# Heavy- and light-chain substitutions in an antibody Fv against a winged helix DNA-binding domain-containing protein

Target, a winged helix DNA-binding domain-containing protein: MSDPQVPPALDKEIHHPTRLTVAAFLSGCAEAEFSAVRDYCGVSDSVLSKTVTALEKAGYVSVRKGYFGKRPRTWLSLTFTGRRALAAHLAALEQIAGAARRAGAEGAPPEA

Starting antibody Fv, heavy chain then light chain, each numbered sequentially: VH: EVQLQQSGPELVQPGASVKISCKTSGYSLTIFMIHWVKQSHGKSLEWIGGINTVFGGTSYKQSFKDKATLTVDKSSSTAYMELNSLTSEDSAVYYCATNSGDYWGQGTLVTVSA VL: DILLTQSPAILSVSPGERVSFSCRASQSVGDSLHWFQQRINGSPRLLIEYAAYLASGIPSRFSGSGSGTDFTLTINSVESEDIADYYCQQNYDFPLTFGSGTKLEIK

Predicted complex (target, then binder):
């Protein structure tokens, strides 16, 4: 974002529908159970597992093993680095979309 | 606590369509996936597909892609499955269920008769 | 599609006996394998999630084991209310699939 004449860079580790959706969901809570995130994304166990592994490798997601009663649970959270990366990625997307809207509005009435 | 209440039995003619409802209720309103399962008389359970209640995205077993249409009405917490072009092979009990199967509807019997 | 093969098709045992149900997957499903009970005229009921963990309200006589491709459900002392069909189901990949079931009968 240092050069206003170049489109902002997108985070390649987040710019995927499932990865973005995981990061966005986790940004709204302190942590979430694996199965809740899976269902929110609408994917299988294996797809979420691969997605979480990729985000963990990028340093964006933290995995905590714990229990609820006698049943093991896997808890997911967005790291501080992940929260910053998501915010930057969303800002970049808005800059791209906003620039296009402003360019397209030159001959159109103002939006109410 | 969570309850899935399905619509009542259907007796229909070949070639018709039917729309089955599945209303969720209870303390948890954060059910993100509803799955649909077919069970023909005396046979195993067969996954038809699932629908994401937040985004409306669907996944279908290949054999059901042209047979079933899944929808959700967020305002009424109700998921729907429409079965089209019914034949005797579609006669079965149809269930809705939450993910992993923690909660199941009571089942909806569909009978396709000549 | 991941095929789940259950064996045997029918188990016939006396009350108090230990019984085991087998489920084999055509490829690894990790621990994403669940067990269901279905009594006559009933909806399926979750018994075991993730291969080994009892669902809420399930009696401790039920247990599960296995990972990868080979899974076992065990009832360590069969009771008359256990007369039912038992199914395994995987949620490792879509499409979700069920085994063909094993019927438990009491002699």
């Amino acid at each position: 974002m240092s050069d206003p004449q170049v489109p902002p860079a997108l985070d390649k580790e987040i710019h995927h529908p499932t990865r973005l959706t995981v990061a966005a969901f986790l940004s709204g809570c302190a942590e979430a159970e694996f199965s809740a995130v899976r269902d929110y994304c609408g994917v299988s166990d294996s797809v979420l597992s691969k997605t979480v592994t990729a985000l963990e490798k990028a340093g964006y997601v933290s995995v905590r093993k714990g229990y609820f009663g006698k049943r093991p649970r896997t808890w997911l959270s967005l790291t501080f680095t992940g929260r910053r990366a998501l915010a930057a990625h969303l800002a970049a997307l808005e800059q791209i979309a906003g620039a296009a809207r402003r360019a397209g509005a030159e001959g159109a009435p103002p939006e109410a | 606590e969570v309850q899935l209440q399905q619509s009542g039995p259907e007796l229909v003619q070949p070639g018709a369509s039917v729309k089955i409802s599945c209303k969720t209720s209870g303390y948890s309103l954060t059910i993100f996936m509803i799955h649909w399962v077919k069970q023909s008389h005396g046979k195993s359970l067969e996954w038809i597909g699932g629908i994401n209640t937040v985004f409306g995205g669907t996944s279908y077993k290949q054999s059901f892609k042209d047979k079933a249409t899944l929808t959700v009405d967020k305002s009424s917490s109700t998921a729907y499955m429409e079965l089209n072009s019914l034949t005797s092979e579609d006669s079965a009990v149809y269930y809705c269920a939450t993910n992993s199967g923690d909660y199941w509807g009571q089942g909806t019997l569909v009978t396709v008769s000549a | 599609d991941i095929l789940l093969t259950q064996s045997p098709a029918i188990l016939s045992v006396s009350p108090g006996e230990r019984v085991s149900f087998s489920c084999r997957a055509s490829q690894s499903v990790g621990d994403s394998l669940h067990w269901f009970q279905q009594r006559i005229n009933g909806s399926p009921r979750l018994l075991i999630e993730y291969a080994a963990y009892l669902a809420s309200g399930i009696p401790s006589r039920f247990s599960g084991s296995g990972s990868g491709t080979d899974f076992t459900l065990t009832i360590n002392s069969v009771e008359s209310e256990d007369i039912a069909d038992y199914y395994c189901q995987q949620n490792y990949d879509f499409p979700l699939t069920f085994g063909s079931g094993t019927k438990l009968e009491i002699k």

Nobody has measured binding here; the structures and the effects of every substitution are computed by a structure prediction model.

## 1. Heavy-chain F32N with light-chain N91T and F94H

According to the prediction, the variant with heavy-chain F32N, light-chain N91T and light-chain F94H binds the target far worse than the starting design, which remains the best design so far. Heavy-chain F32, in CDR-H1, packs against the target's F25, D39 and Y40. In CDR-L3, light-chain F94 covers the target's G42, V43 and S44, while N91 pairs backbone to backbone with the target's D45. The model settles on no reliable placement for the variant, so its new contacts can't be read. A likely factor is the replacement of two aromatic side chains by smaller polar ones, though the three substitutions can't be separated.

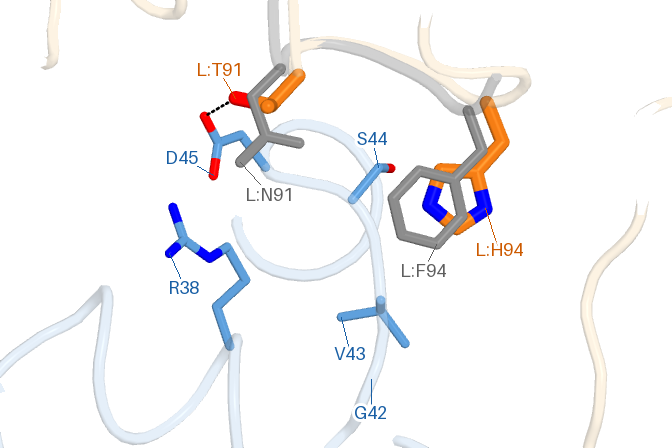
Light-chain F94H and N91T near the target's R38, G42, V43, S44 and D45, with old side chains in gray, new ones in orange and target residues in blue. These views use one predicted model apiece and draw its polar contacts as dashes; the text counts only contacts that most of the models share.

## 2. Light-chain N91T, Y92H and F94L

Following light-chain N91T, Y92H and F94L, all in CDR-L3, predicted binding to the target is reduced, so the starting design still stands. T91 keeps the backbone pairing with the target's D45 and adds a hydrogen bond to that residue. H92 keeps everything Y92 had: backbone hydrogen bonds to the target's S44 and S46, and packing on S46. The visible loss is at position 94, where leucine only grazes S44 and no longer covers G42 and V43. Heavy-chain M33 also loses its packing on G42. The smaller, non-aromatic side chain at 94 may explain the drop, but the combination doesn't prove it.

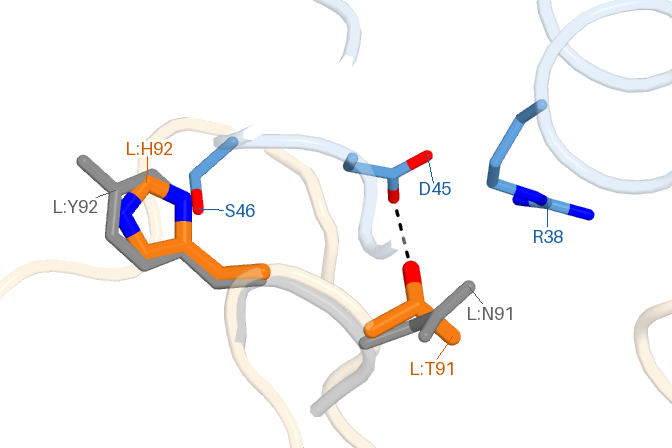
Light-chain Y92H and N91T near the target's R38, D45 and S46.

## 3. Light-chain N91G

For the light-chain N91G variant, predicted affinity for the target relative to the best design so far rises. G91 is carried forward. This substitution stands alone, so the effect belongs to it. N91 sits in CDR-L3 and meets the target's D45 through a backbone-to-backbone hydrogen bond, and glycine keeps exactly that bond. The asparagine side chain therefore seems dispensable here. The listed contacts don't show why removing it should help, since nothing new appears.

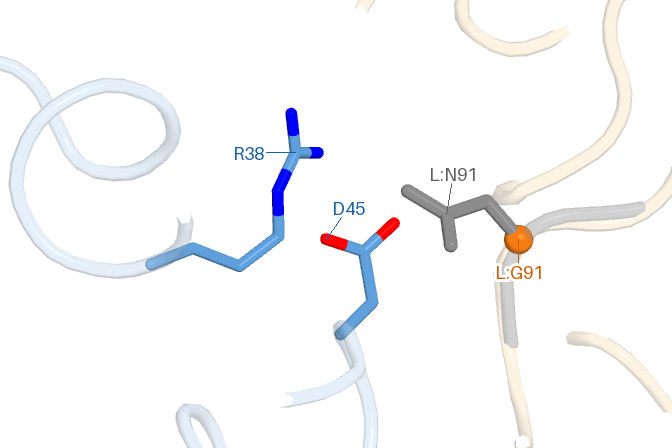
Light-chain N91G near the target's R38 and D45.

## 4. Heavy-chain F55T with light-chain Y53H and Y92F

Computationally, the binder carrying heavy-chain F55T, light-chain Y53H and light-chain Y92F binds unfavorably compared with the best design so far, which is kept. Heavy-chain F55, in CDR-H2, packs on the target's T21 and Y40; threonine leaves only a slight touch on Y40. Nearby, heavy-chain N52 loses its hydrogen bond to the backbone of D39. On the light chain, H53 in CDR-L2 still packs on the target's P72, and F92 in CDR-L3 retains all of Y92's contacts with S44 and S46. The loss of a large aromatic surface at heavy-chain 55 is the plausible weak point, with the other two substitutions not excluded.

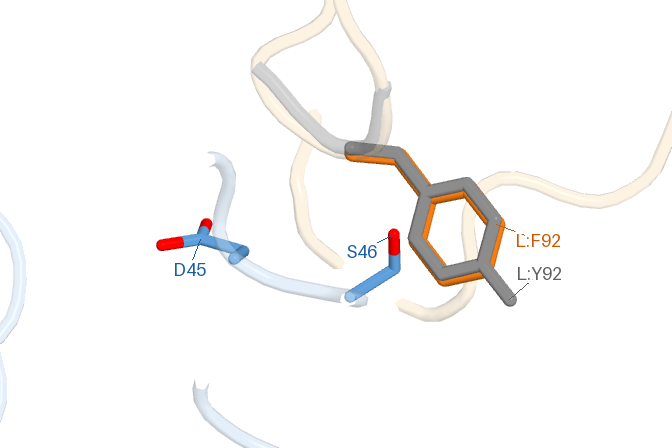
Light-chain Y92F near the target's D45 and S46.

## 5. Heavy-chain N99L with light-chain Y53H and Y92G

With heavy-chain N99L, light-chain Y53H and light-chain Y92G in place, the target is predicted to be engaged worse than by the best design so far, which doesn't change. Heavy-chain N99, in CDR-H3, packs on the target's D39, and leucine has no lasting contact there. Light-chain G92 keeps the backbone pairing with S46 and a backbone hydrogen bond to S44, but loses the packing on S46. H53 still packs on P72. Elsewhere, heavy-chain F32 gains contact with A36, while heavy-chain F55 loses T21 and light-chain D93 loses its hydrogen bond to S46. A nonpolar leucine is a poor match for the charged D39, which may contribute.

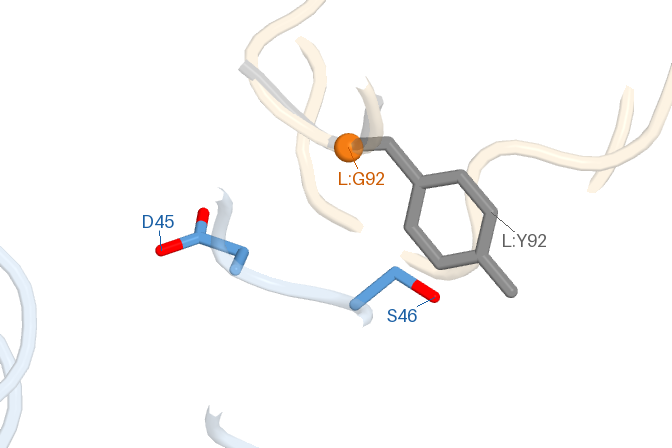
Light-chain Y92G near the target's D45 and S46.

## 6. Light-chain D93E

According to the prediction, the light-chain D93E variant binds the target no differently from the best design so far, and D93 is retained. D93 lies in CDR-L3 and hydrogen-bonds to the target's S46. Glutamate has the same charge but is longer, and it makes only loose contact with S44 and S46. Since the hydrogen bond disappears without a predicted penalty, it probably contributes little by itself.

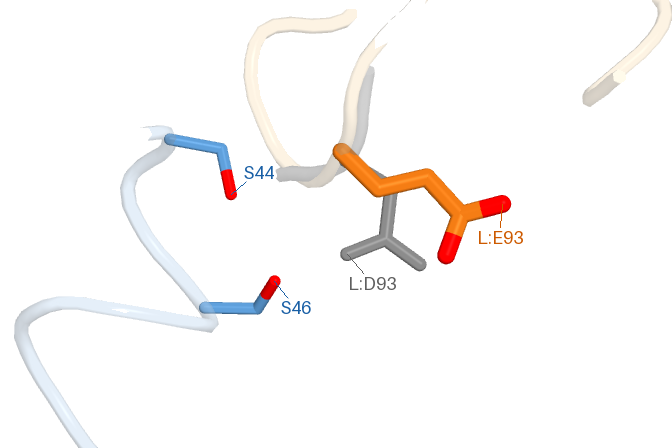
Light-chain D93E near the target's S44 and S46.

## 7. Light-chain Y53F, D93T and F94I

Following light-chain Y53F, D93T and F94I, predicted binding to the target is strongly reduced, and the best design so far is unchanged. Before the substitutions, Y53 in CDR-L2 packs on the target's P72, while in CDR-L3 D93 hydrogen-bonds to S46 and F94 packs on V43 and S44. The variant's pose is too uncertain to say what replaces these contacts. Isoleucine lacks the flat aromatic ring of F94, which could matter, but this variant doesn't isolate any one position.

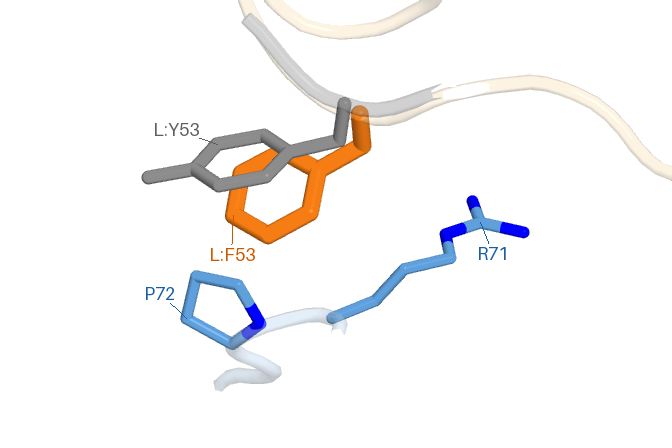
Light-chain Y53F near the target's R71 and P72, with the variant laid onto the earlier design's pose.

## 8. Heavy-chain F32Y, N52Q and G57K

For the variant with heavy-chain F32Y, N52Q and G57K, predicted affinity for the target relative to the best design so far rises. All three are carried forward. Y32, in CDR-H1, keeps the packing on the target's F25, D39 and Y40. In CDR-H2, Q52 retains a hydrogen bond to the backbone of Y40 and now packs on that residue, though it gives up the one to D39. K57 replaces a glycine that touched nothing and hydrogen-bonds to the backbone of C41 and G42. Heavy-chain F55 loses T21. The longer polar side chains at 52 and 57 probably help by reaching the target, but credit can't be divided among the three.

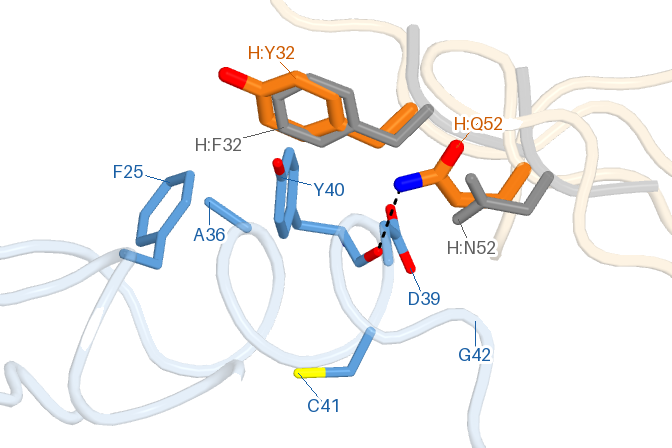
Heavy-chain F32Y and N52Q near the target's F25, A36, D39, Y40, C41 and G42.

## 9. Heavy-chain Y32K and Q52I with light-chain E49Y

Computationally, the binder carrying heavy-chain Y32K, heavy-chain Q52I and light-chain E49Y binds very unfavorably compared with the best design so far, which is kept. Y32 packs on the target's F25, D39 and Y40, and Q52 holds Y40 by packing and a backbone-directed hydrogen bond. Light-chain E49, a framework residue, forms a salt bridge with the target's R71. No trustworthy pose emerges for the variant. Tyrosine at light-chain 49 can't supply the negative charge that pairs with R71, a plausible part of the loss alongside the two heavy-chain substitutions.

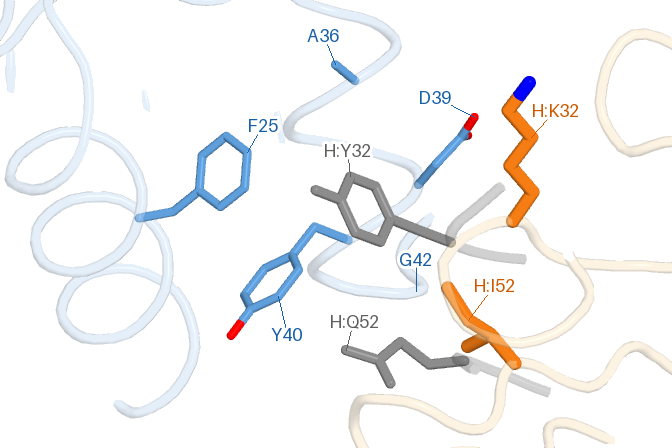
Heavy-chain Q52I and Y32K near the target's F25, A36, D39, Y40 and G42.

## 10. Heavy-chain S100Q

With heavy-chain S100Q in place, the target is predicted to be engaged as well as by the best design so far, and S100 stays. This CDR-H3 residue makes only a marginal contact with the target's R38, and glutamine does the same. The larger polar side chain adds reach but no firm new contact, which fits the flat result.

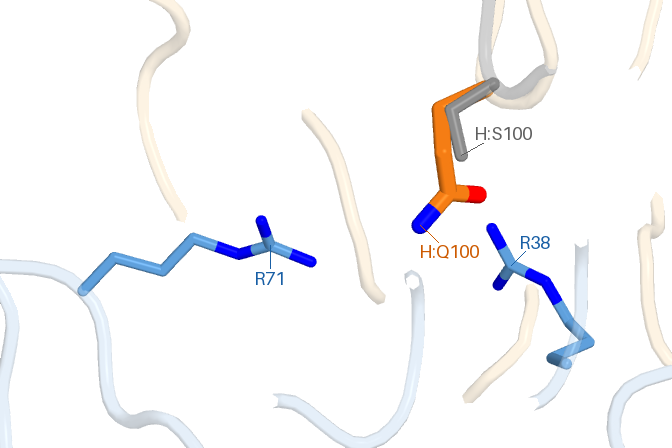
Heavy-chain S100Q near the target's R38 and R71.

## 11. Light-chain Y53V

According to the prediction, the light-chain Y53V variant binds the target no differently from the best design so far, so Y53 is retained. Y53, in CDR-L2, packs on the target's R71 and P72. Valine is smaller and not aromatic, yet it packs on the same two residues. Next to it, light-chain E49 gains a salt bridge with R73 and loses its packing on R71. Nonpolar contact appears to be enough at position 53, at least when nothing else is altered.

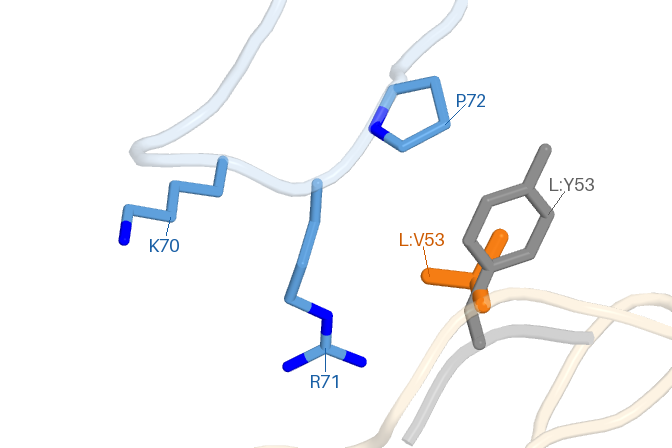
Light-chain Y53V near the target's K70, R71 and P72.

## 12. Heavy-chain Y32E and F55L with light-chain Y92I

Following heavy-chain Y32E, heavy-chain F55L and light-chain Y92I, predicted binding to the target is strongly reduced, and the best design so far remains in place. Y32 had packed on the target's F25, D39 and Y40; E32 instead puts a negative charge close to the negatively charged D39. That repulsion is the likeliest problem, though not an isolated one. Heavy-chain L55 still packs on Y40. Light-chain I92 keeps its packing on S46 and the backbone pairing there, but loses one backbone hydrogen bond to S46. Light-chain S32 also stops packing on D45.

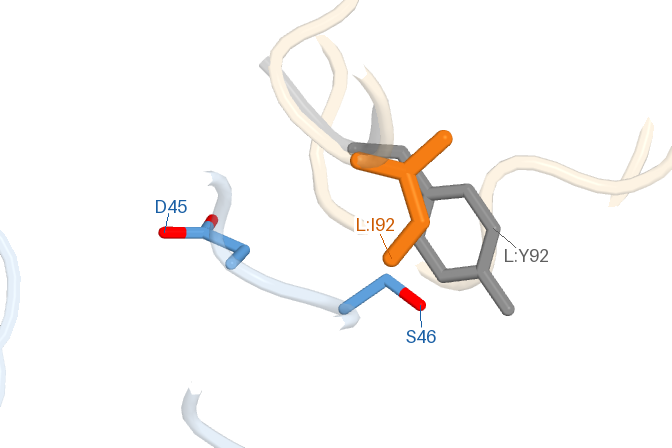
Light-chain Y92I near the target's D45 and S46.

## 13. Heavy-chain N99G with light-chain A55M and L96Y

For the variant with heavy-chain N99G, light-chain A55M and light-chain L96Y, predicted affinity for the target relative to the best design so far rises. All three substitutions are carried forward. In CDR-H3, N99 hydrogen-bonds to and packs on the target's D39; glycine leaves only faint contact with R38 and D39, while neighboring S100 gains a hydrogen bond to R38. In CDR-L2, M55 packs on R71, where alanine touched nothing. Y96, in CDR-L3, makes slight contact with V43 and S44. Light-chain E49 adds a salt bridge with R73 but stops packing on R71, and G91 loses its backbone bond to D45. The larger side chain at light-chain 55 may help, but the gain belongs to the combination.

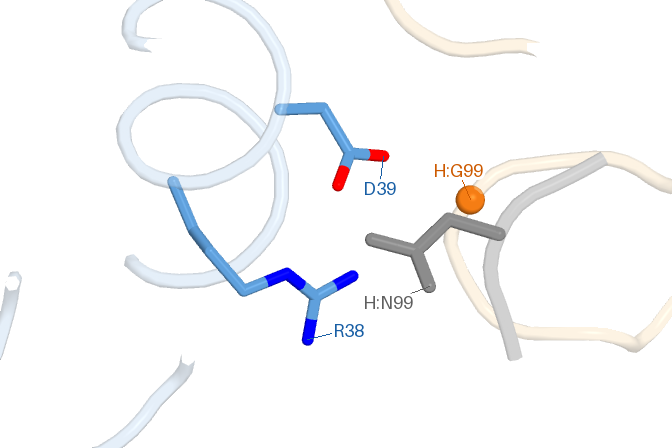
Heavy-chain N99G near the target's R38 and D39.

## 14. Light-chain S32N, Y53H and D93H

Computationally, the binder carrying light-chain S32N, Y53H and D93H binds very unfavorably compared with the best design so far, which is unchanged. In CDR-L1, N32 keeps the hydrogen bond to the target's D45 and adds packing. H93 keeps the one to S46. H53 packs on P72 but loses R71. Around them, light-chain Y50 loses its hydrogen bond to R38 and its packing on D45, and light-chain F94 no longer covers G42, while heavy-chain Q52 gains G42. These losses fit a weaker interface, but they don't show which substitution causes it or why the drop is so large.

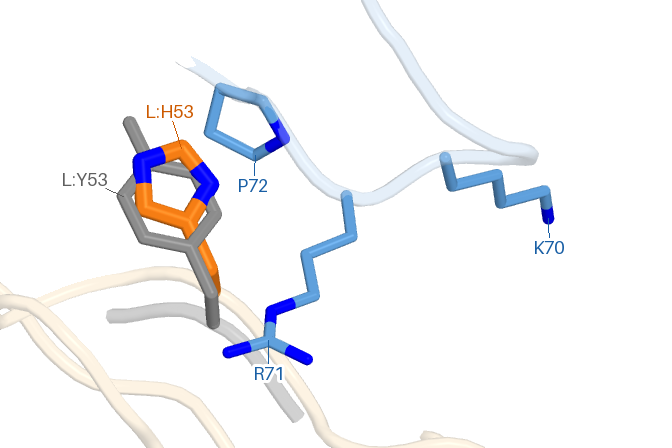
Light-chain Y53H near the target's K70, R71 and P72.

## 15. Heavy-chain K57S and G99N with light-chain G91N

With heavy-chain K57S, heavy-chain G99N and light-chain G91N in place, the target is predicted to be engaged far worse than by the best design so far, which is kept. Heavy-chain S57 loses K57's hydrogen bond to the backbone of the target's C41, perhaps because serine is too short. The other two positions gain contacts: N99 packs on D39, and N91 restores the backbone pairing with D45. Heavy-chain F55 also packs on Y40 again. More contacts therefore don't mean a better prediction, and the size of the drop isn't explained.

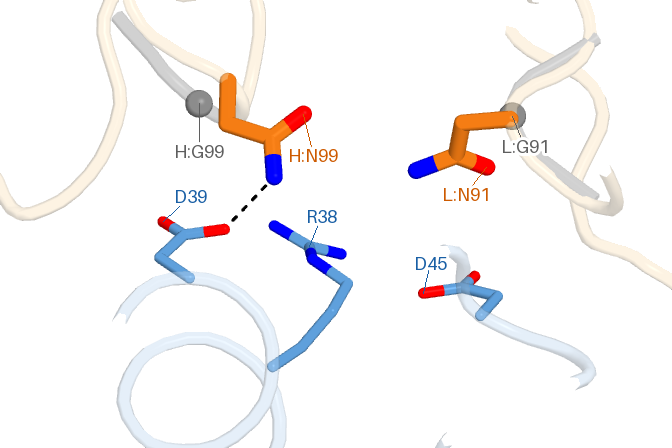
Light-chain G91N and heavy-chain G99N near the target's R38, D39 and D45.

## 16. Heavy-chain V54D with light-chain E49D and Y92F

According to the prediction, the variant with heavy-chain V54D, light-chain E49D and light-chain Y92F binds the target no differently from the best design so far, so none of the three is carried forward. Heavy-chain D54, in CDR-H2, still packs on the target's Y40 and adds a hydrogen bond to it. Light-chain D49 keeps the salt bridge with R71 but loses the one with R73, consistent with its shorter side chain. F92 keeps every contact of Y92. Heavy-chain F55 regains Y40, and light-chain Y53 and L54 gain backbone hydrogen bonds to R71, while M55 loses its packing there. Gains and losses may simply offset one another.

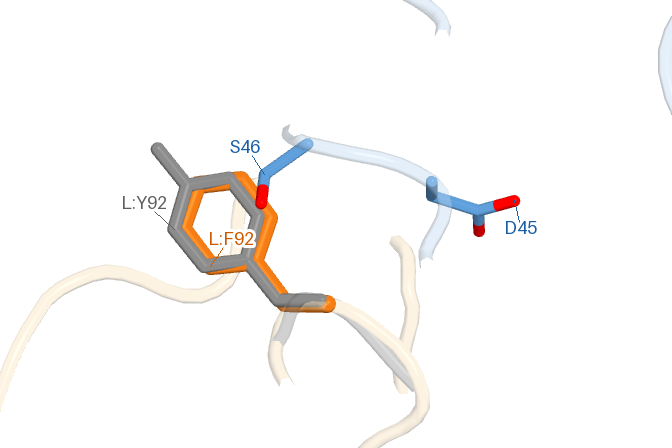
Light-chain Y92F near the target's D45 and S46.

## The overall best design

The overall best is the design from variant 13, predicted to bind far better than the start. It carries heavy-chain F32Y, N52Q, G57K and N99G, and light-chain A55M, N91G and L96Y: VH: EVQLQQSGPELVQPGASVKISCKTSGYSLTIYMIHWVKQSHGKSLEWIGGIQTVFGKTSYKQSFKDKATLTVDKSSSTAYMELNSLTSEDSAVYYCATGSGDYWGQGTLVTVSA VL: DILLTQSPAILSVSPGERVSFSCRASQSVGDSLHWFQQRINGSPRLLIEYAAYLMSGIPSRFSGSGSGTDFTLTINSVESEDIADYYCQQGYDFPYTFGSGTKLEIK

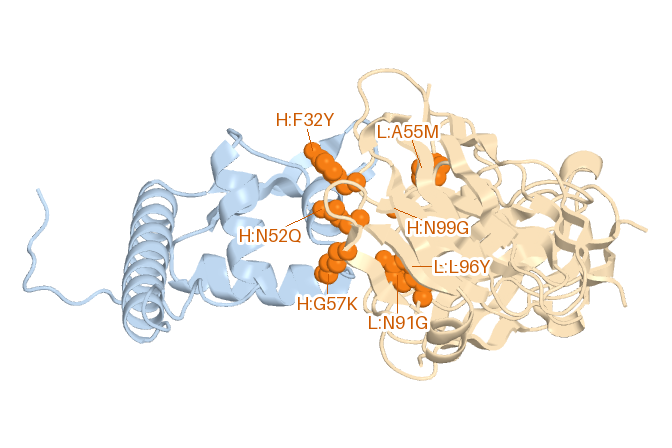
The whole final complex, with the target in pale blue, the binder in pale orange and the side chains that differ from the start as orange spheres.

## What this target wants from a binder

On the heavy chain, the predictions favor an aromatic residue at 32 against the target's F25, D39 and Y40. Asparagine, lysine and glutamate there all appear in variants that fare far worse, always in company. At 52 and 57, glutamine and lysine, which can hydrogen-bond to the target's backbone, belong to the favored design. Position 99 tolerates glycine, and packing on D39 there is no guarantee of improvement.

On the light chain, keep an acid at 49 to face R71 and R73; aspartate appears in a neutral combination, tyrosine in a very poor one. Keep phenylalanine at 94, since histidine, leucine and isoleucine all occur in losing variants, though never alone. At 91, glycine is the clearest single lesson: it improves the prediction by itself. At 92, tyrosine is a sound default, and phenylalanine preserves its contacts.

Position 53 accepts valine by itself, while histidine features only in losing combinations. Methionine at 55 is a reasonable partner for R71, but its own contribution is untested. Above all, avoid placing negative charge beside D39 or giving up aromatic packing around Y40 and the G42 to S44 loop, and treat lessons drawn from combined substitutions as provisional.